Biochemist: How does an antibody grip a surface where positively charged, well-solvated arginines sit beside hydrophobic side chains? That is the problem at this site on methylmalonyl-CoA epimerase from Gemmatimonadota.

The target sequence is: MSERTLDHVGIAVPSLDEAIATWAALTEGPAAGRETVLDQGVEVVFVGSGHGRVELLAPTRADSPIARFLDRRGPGLHHLCYRVPDLRSALAAHASAGFELIDLEPRRGTHDHLVAFLHPRTSGGVLVELLEKRDRTVSAI

The starting Fv, with heavy chain (HC) and light chain (LC), is: VH: QVQLVQSGAEVKKPGASVKVSCKAFGYDFDDYDMHWVRQAPGQGLEWVGWIDLEYDFTRYAQKFQGRVTMTRDTSISTAYMELSRLRSDDTAVYYCARALSKTDPYTIGYWGQGTMVTVSS VL: DIQMTQSPSSVSASVGDRVTIACQASQSSKKELNWYQQRPGKAPQLLIYKASTLQSGVPSRFSGSGSGTDFTLTINSLQPEDFATYYCQQGDNIPWTFGGGTKLEIK

Folding the sequences together gives this model.
Amino acid sequence: MSERTLDHVGIAVPSLDEAIATWAALTEGPAAGRETVLDQGVEVVFVGSGHGRVELLAPTRADSPIARFLDRRGPGLHHLCYRVPDLRSALAAHASAGFELIDLEPRRGTHDHLVAFLHPRTSGGVLVELLEKRDRTVSAI
Amino acid sequence: QVQLVQSGAEVKKPGASVKVSCKAFGYDFDDYDMHWVRQAPGQGLEWVGWIDLEYDFTRYAQKFQGRVTMTRDTSISTAYMELSRLRSDDTAVYYCARALSKTDPYTIGYWGQGTMVTVSS
Amino acid sequence: DIQMTQSPSSVSASVGDRVTIACQASQSSKKELNWYQQRPGKAPQLLIYKASTLQSGVPSRFSGSGSGTDFTLTINSLQPEDFATYYCQQGDNIPWTFGGGTKLEIK
Repeated sequence: MSERTLDHVGIAVPSLDEAIATWAALTEGPAAGRETVLDQGVEVVFVGSGHGRVELLAPTRADSPIARFLDRRGPGLHHLCYRVPDLRSALAAHASAGFELIDLEPRRGTHDHLVAFLHPRTSGGVLVELLEKRDRTVSAI
Repeated sequence: QVQLVQSGAEVKKPGASVKVSCKAFGYDFDDYDMHWVRQAPGQGLEWVGWIDLEYDFTRYAQKFQGRVTMTRDTSISTAYMELSRLRSDDTAVYYCARALSKTDPYTIGYWGQGTMVTVSS
Repeated sequence: DIQMTQSPSSVSASVGDRVTIACQASQSSKKELNWYQQRPGKAPQLLIYKASTLQSGVPSRFSGSGSGTDFTLTINSLQPEDFATYYCQQGDNIPWTFGGGTKLEIK
């Protein structure tokens, strides 16, 4: 059994543009992968590359989950994301182990990866995202 | 002091829908799960489902899956339960009920006054 | 679903009596066994949570005990205001389920 890879740390911010400068300085890395997630009313961008890169999340409308997070908690750490090889199997295993699932089934996340969230009350107050990466080398064939 | 104030009694025909509201006072509305529980006349308590107000997801008892929708409007601290395709055995008092604490959503701590929904032809 | 079996379904007792109500879960309860009181025409109220912890404002004549599948609610020195229906509830597995209730009638 191999250790899970931290894919990114999610950070809620009021505006991506202002936060990019801060996190580019802190990570010493570039901003990349800016994407609007219309269904969630969120705009995201990654800052830095490799393990533990930062995903900045800003609301695009008032009813966004991120707008609610900012209103209640202010800007700051939102979630940790770990990679898993098989998200459906991981969700089943974690449910059996007593973790509370927010998402009962994998759903599509940013960049067309499969994602699901675990509720923070069974992980010590930390919102945890699990991510299954799509194999893009297969699609190039 | 936690207070949950529900909308008034409803009389509906079979096949219709009903939407019950529950306005919260005296606490941070988004911090606690909201349960919905019903009680048919002369009968016991039946859990309908819950909504997690912070992360906006729902869990329903299987017998209501496909007929119930729980929502909220955080701007007015109000939760809603909508039940569709009503039948006579949906006649009940419907309660909204807040979880006891932020860390104990499994215990119902505070109840609304109830809303009588009568389904008759 | 976890079935919650409550007994008796009703009981008649006099003021000052000791009354015990039983609740049996079809699966072992790890920690989330709760008791509610419902007076006629009123919403339920939480009495006891986590099997034995009294909710704030609940008189000390109420107590809860038990573990695993077998739980009891005890009322010592029954008072006239205790005329109500009592429900147990499990919160270990969705759907949350209630016992069928025990109607306490004062003689």

Structural biologist: All the structures and binding effects here are computed, not measured. Numbering runs sequentially along each chain, and residues without an HC or LC label belong to the target. Each variant is built on, and compared with, the best design so far, the incumbent.

Biochemist: HC Asp33, in CDR-H1, forms a salt bridge with target Arg121. Should HC Asp33Gln go into the affinity-maturation round?

Structural biologist: No; it is predicted to undermine binding. The variant has no reliable pose, but glutamine is neutral, so the lost charge pairing is the likely cost.

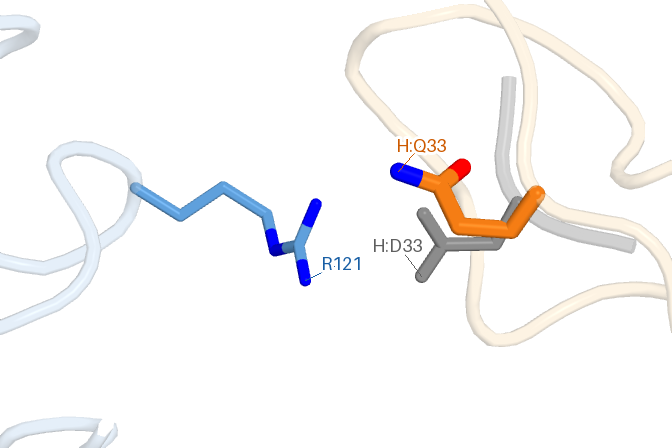
HC Asp33Gln beside target Arg121, with the old side chain gray, the new one orange and the target blue. Only one of the repeated predictions is pictured each time, with dashes for its possible hydrogen bonds; the discussion ignores those that don't recur across predictions.

Biochemist: HC Phe57, in CDR-H2, rests against Ile102 and His119. Does HC Phe57Ile damage binding?

Structural biologist: It does; predicted binding suffers. Where the isoleucine sits is uncertain. It is still hydrophobic, but a branched chain may cover these loop residues less well than a flat ring.

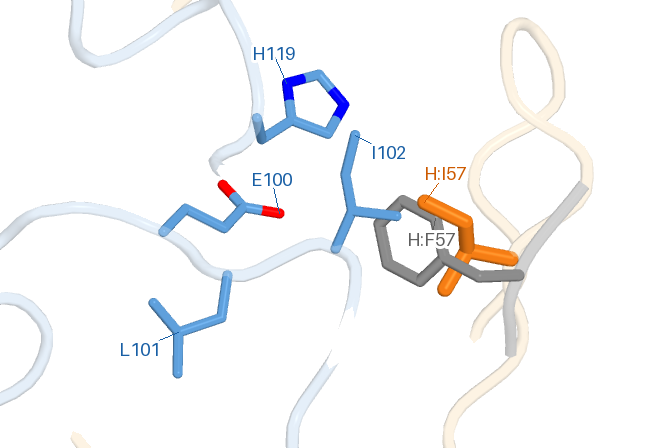
HC Phe57Ile with target Glu100, Leu101, Ile102 and His119.

Biochemist: HC Asp30, in CDR-H1, lies against Arg72 on a target helix and pairs with its charge. Does HC Asp30Asn bind more tightly or more loosely than the incumbent?

Structural biologist: More loosely, by prediction, and with no dependable geometry. Asparagine is nearly the same size as aspartate, which suggests that the charge is what counts.

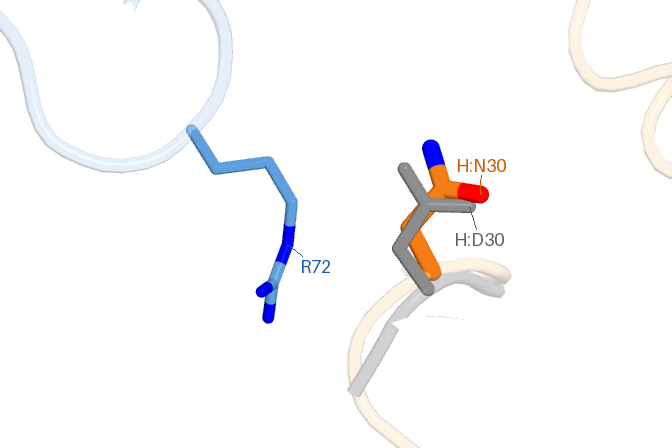
HC Asp30Asn beside target Arg72.

Biochemist: Should HC Tyr55Leu + HC Phe57Thr + HC Arg59Lys + HC Pro105Asn go forward?

Structural biologist: In CDR-H2, HC Tyr55 nestles against Ile102, His119, Pro120 and Leu127, sharing the first two with HC Phe57. HC Arg59 hydrogen-bonds to the backbone of Leu101 and Ile102 and leans on Leu104. In CDR-H3, HC Pro105 touches Arg121. The set should stay out, as computed binding falls sharply. No clear pose emerges. Removing both rings plausibly uncovers the hydrophobic patch, but no single edit can be blamed.

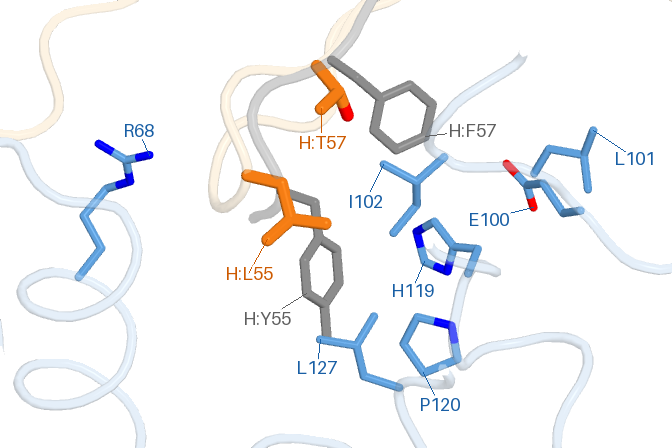
HC Tyr55Leu + HC Phe57Thr, laid onto the incumbent's pose, with target residues including Ile102, His119, Pro120 and Leu127.

Biochemist: Assess whether HC Asp28Gly + HC Asp30Thr + HC Glu54Asp + HC Arg59Ala damages binding.

Structural biologist: HC Asp28, in CDR-H1, has no persistent contact. HC Asp30 pairs with Arg72, HC Glu54 in CDR-H2 pairs with Arg73, and HC Arg59 holds the backbone of Leu101 and Ile102. Modelled binding does suffer. The new residues cannot be placed reliably, though removing or shortening acids and deleting a hydrogen-bond donor could each contribute.

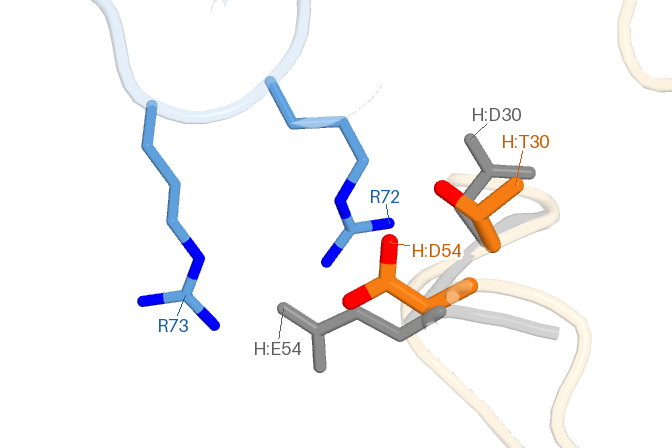
HC Glu54Asp + HC Asp30Thr, laid onto the incumbent's pose, with target Arg72 and Arg73.

Biochemist: HC Asp30 and HC Asp31 both pair with Arg72, HC Glu54 pairs with Arg73, and HC Pro105 meets Arg121. Is HC Asp30Tyr + HC Asp31Gln + HC Glu54Leu + HC Pro105Tyr tighter or looser?

Structural biologist: Far looser in the prediction, with no trustworthy pose. I suspect the cost lies in stripping three acids from beside the helical arginines, although the individual effects cannot be separated.

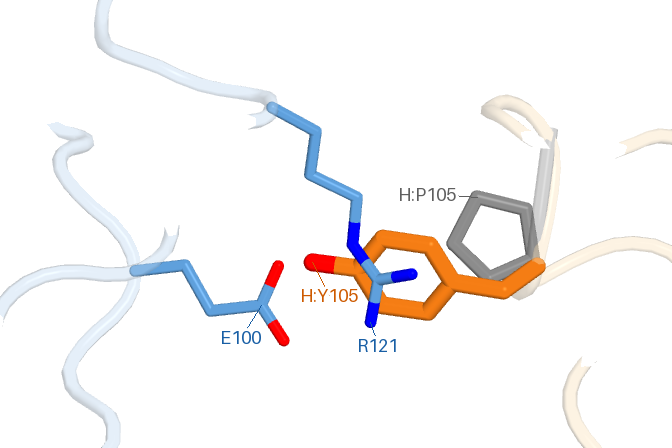
HC Pro105Tyr, laid onto the incumbent's pose, with target Glu100 and Arg121.

Biochemist: HC Asp30Arg puts a base in place of that acid paired with Arg72. Does it belong in the maturation round?

Structural biologist: No; it is expected to weaken binding, so the starting design remains the incumbent. The new contacts are unresolved. Repulsion from Arg72 is plausible, but the missing negative charge would explain both this result and the asparagine one.

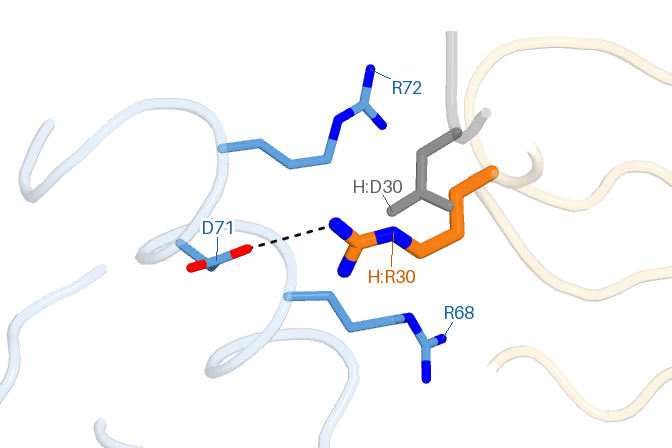
HC Asp30Arg with target Arg68, Asp71 and Arg72.

Biochemist: Does HC Glu54Trp + HC Tyr106Arg + LC Ala51Val + LC Thr53Ser harm binding?

Structural biologist: HC Glu54 has its salt bridge to Arg73, HC Tyr106 in CDR-H3 only grazes Glu100 and Thr122, and the two CDR-L2 residues have no lasting contact. The set does no harm; predicted binding improves, and all four edits enter the new incumbent.

HC Trp54 spreads across Arg68, Phe69, Arg72 and Arg73, with a backbone hydrogen bond to Arg68. Elsewhere, HC Asp28 comes against Arg72, and HC Arg59 loses its bond to Ile102. The other three new residues make no steady contact, so the indole lying against arginine side chains is a plausible explanation, though this variant does not isolate it.

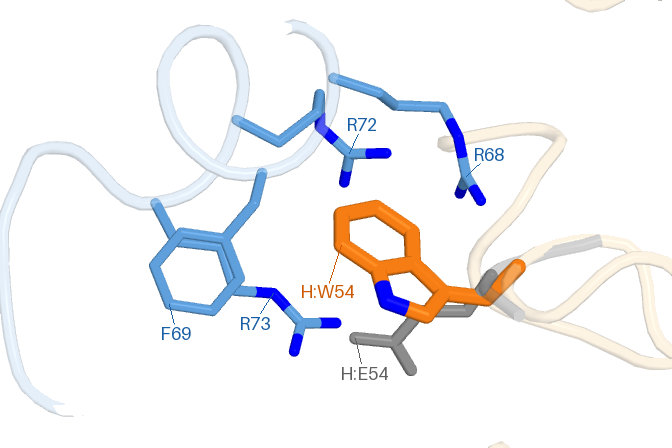
HC Glu54Trp with target Arg68, Phe69, Arg72 and Arg73.

Biochemist: HC Pro105 sits against Arg121. Does HC Pro105Trp bind more tightly or more loosely than this incumbent?

Structural biologist: More tightly, as modelled, and the edit is carried forward. The tryptophan keeps Arg121 and also reaches Glu100 and Thr122. Its broad ring probably buries more of the loop surface, apparently enough to outweigh a new approach between the like charges of HC Asp33 and target Glu100.

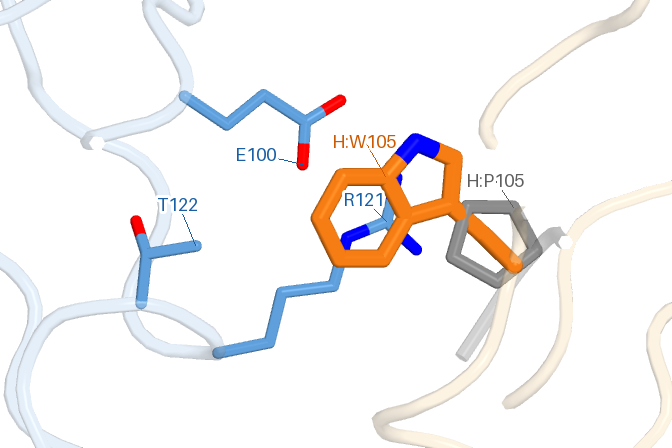
HC Pro105Trp with target Glu100, Arg121 and Thr122.

Biochemist: HC Asp31, in CDR-H1, makes a salt bridge to Arg72. Should HC Asp31Glu go into the round?

Structural biologist: Yes; it is predicted to boost binding, and it joins the incumbent. The glutamate pairs with both Arg72 and Arg73, while a salt bridge from HC Asp28 to Arg72 is lost. The extra methylene probably supplies the reach to Arg73, the former partner of HC Glu54.

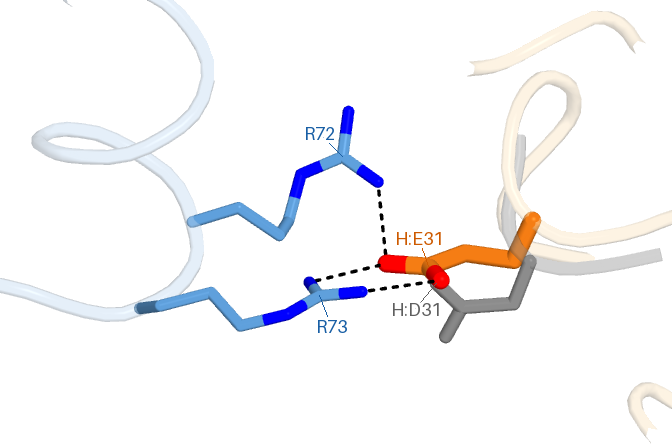
HC Asp31Glu with target Arg72 and Arg73.

Biochemist: In this incumbent, HC Arg59 again bonds to the backbone of both Leu101 and Ile102, and touches Leu104. Assess whether HC Arg59Phe damages binding.

Structural biologist: It does; computed binding suffers badly, and there is no convincing pose. Phenylalanine might suit a neighbouring leucine, but it cannot donate hydrogen bonds to backbone carbonyls, which is probably the arginine's main job.

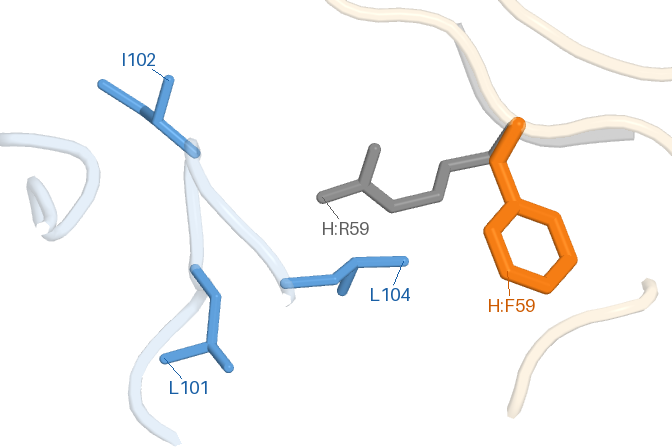
HC Arg59Phe, laid onto the incumbent's pose, with target Leu101, Ile102 and Leu104.

Biochemist: HC Trp54 now lies along Arg68, Arg72 and Arg73. Is HC Trp54Gln tighter or looser?

Structural biologist: Much looser, according to the prediction. Glutamine merely brushes Arg73 and His119, and HC Asp52 ends up near the like charge of Glu100. This single edit supports the inference that broad contact with the helical arginines makes the tryptophan valuable.

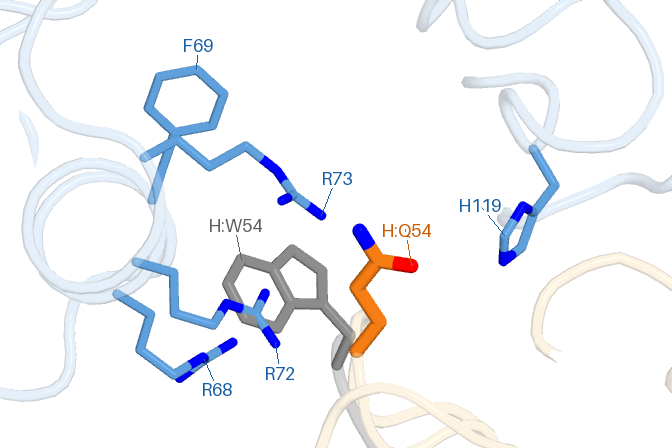
HC Trp54Gln with target Arg68, Phe69, Arg72, Arg73 and His119.

Biochemist: HC Tyr55 contacts Ile102, His119, Pro120 and Leu127. Should HC Tyr55Asp be taken forward?

Structural biologist: No; it is expected to undermine binding severely. The aspartate's placement is uncertain, but a small, charged group would cover little of this largely nonpolar patch and be costly to desolvate there.

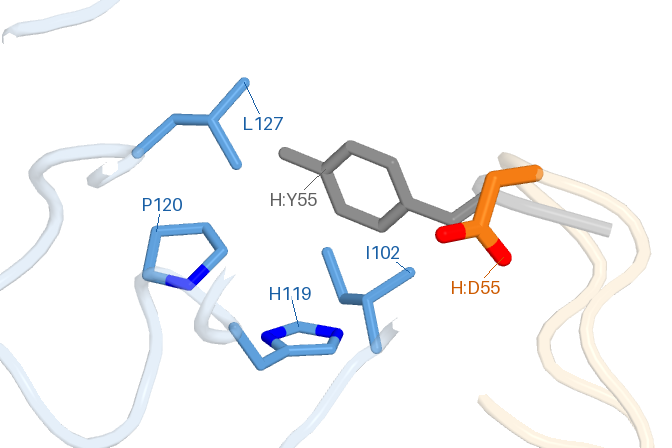
HC Tyr55Asp, laid onto the incumbent's pose, with target Ile102, His119, Pro120 and Leu127.

Biochemist: HC Asp52, in CDR-H2, hydrogen-bonds to His119 and forms a salt bridge with Arg121. Does HC Asp52Lys hurt?

Structural biologist: It does; modelled binding drops steeply, and the complex has no well-defined arrangement. Lysine presumably turns attraction to Arg121 into repulsion, and its length may spoil the bond to His119.

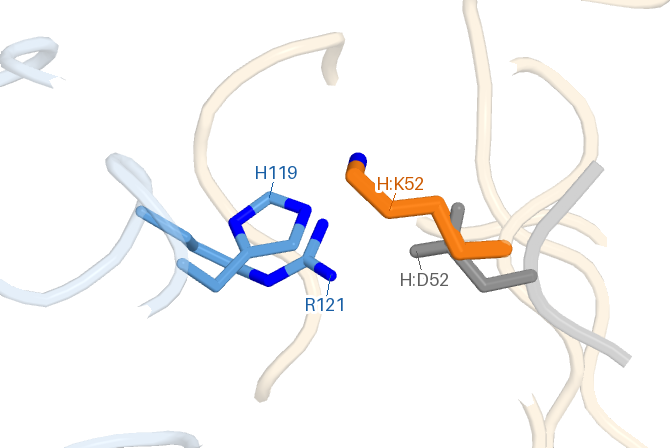
HC Asp52Lys with target His119 and Arg121.

Biochemist: HC Asp33 still pairs with Arg121 but also sits near Glu100, another acid. Does HC Asp33Leu bind more tightly or more loosely?

Structural biologist: Far more loosely, by computation, with no reliable view of the new contacts. Any relief from Glu100 seems too small to repay the lost salt bridge. Both glutamine and leucine fare worse than aspartate here, which points to a need for the charge.

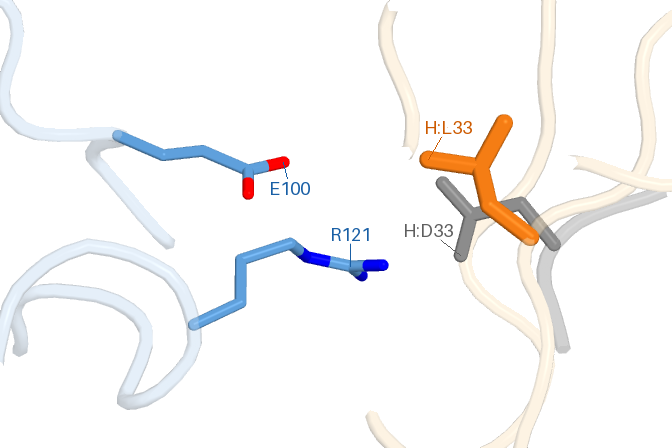
HC Asp33Leu with target Glu100 and Arg121.

Biochemist: Should HC Glu31Asp + HC Trp54Glu + HC Trp105Pro + LC Gly91Ser enter the maturation round?

Structural biologist: HC Glu31 pairs with Arg72 and Arg73, HC Trp54 covers those and Arg68, and HC Trp105 covers Glu100, Arg121 and Thr122. LC Gly91, in CDR-L3, has no stable contact. The answer is no; predicted binding is much weaker.

HC Asp31 reaches only Arg72, and HC Pro105 only Arg121. HC Glu54 pairs with Arg73 and makes a backbone hydrogen bond to Arg68, while LC Ser91 finds no steady partner. HC Asp33 is no longer close to Glu100, yet the reduced coverage probably matters more. The blame cannot be divided among the edits.

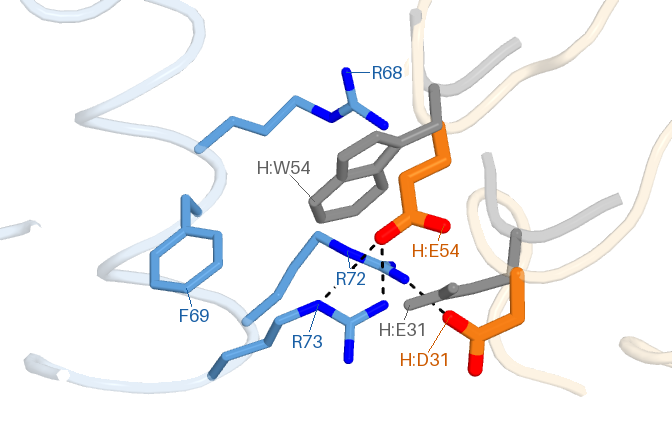
HC Trp54Glu + HC Glu31Asp with target Arg68, Phe69, Arg72 and Arg73.

Biochemist: Which design ranks highest overall?

Structural biologist: The one carrying HC Asp31Glu + HC Glu54Trp + HC Pro105Trp + HC Tyr106Arg + LC Ala51Val + LC Thr53Ser. It is predicted to bind far better than the start, and its interface is modelled with confidence.

Its sequence is: VH: QVQLVQSGAEVKKPGASVKVSCKAFGYDFDEYDMHWVRQAPGQGLEWVGWIDLWYDFTRYAQKFQGRVTMTRDTSISTAYMELSRLRSDDTAVYYCARALSKTDWRTIGYWGQGTMVTVSS VL: DIQMTQSPSSVSASVGDRVTIACQASQSSKKELNWYQQRPGKAPQLLIYKVSSLQSGVPSRFSGSGSGTDFTLTINSLQPEDFATYYCQQGDNIPWTFGGGTKLEIK

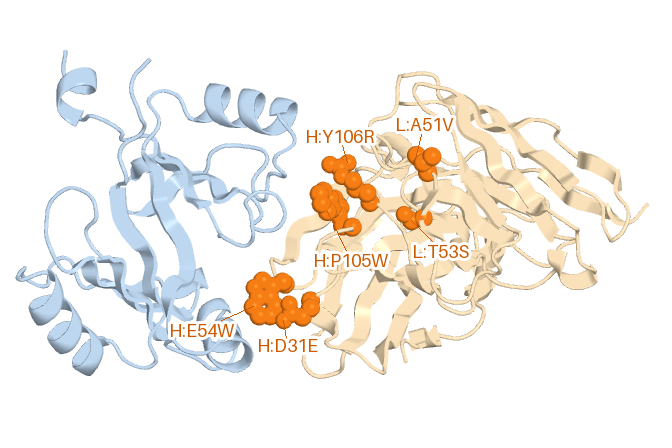
The whole final complex, with the target pale blue, the binder pale orange and the side chains that differ from the start as orange spheres.

Biochemist: So what does this target want from a binder?

Structural biologist: The predictions favor acids and broad aromatic rings around its arginines, all supplied here by the heavy chain. On the helical side, HC Asp30 pairs with Arg68 and Arg72, the longer HC Glu31 spans Arg72 and Arg73, and HC Trp54 lies across these arginines. On the loop side, HC Asp33 and HC Asp52 pair with Arg121, while HC Trp105 covers it along with Glu100 and Thr122.

They also favor aromatics at HC 55 and HC 57 for the patch around Ile102 and His119, and arginine at HC 59 to bond with the target backbone. HC Arg106 and the two retained LC edits have no demonstrated benefit of their own.

The changes they disfavor are neutralizing or reversing the acids at HC 30, HC 33 and HC 52, trading the interface rings for smaller side chains, putting a charge on the nonpolar patch, and giving up the hydrogen-bond donor at HC 59. Nor is an acid always the best partner for an arginine: at HC 54, the higher-ranked designs carry tryptophan, with the charge pairing left to CDR-H1.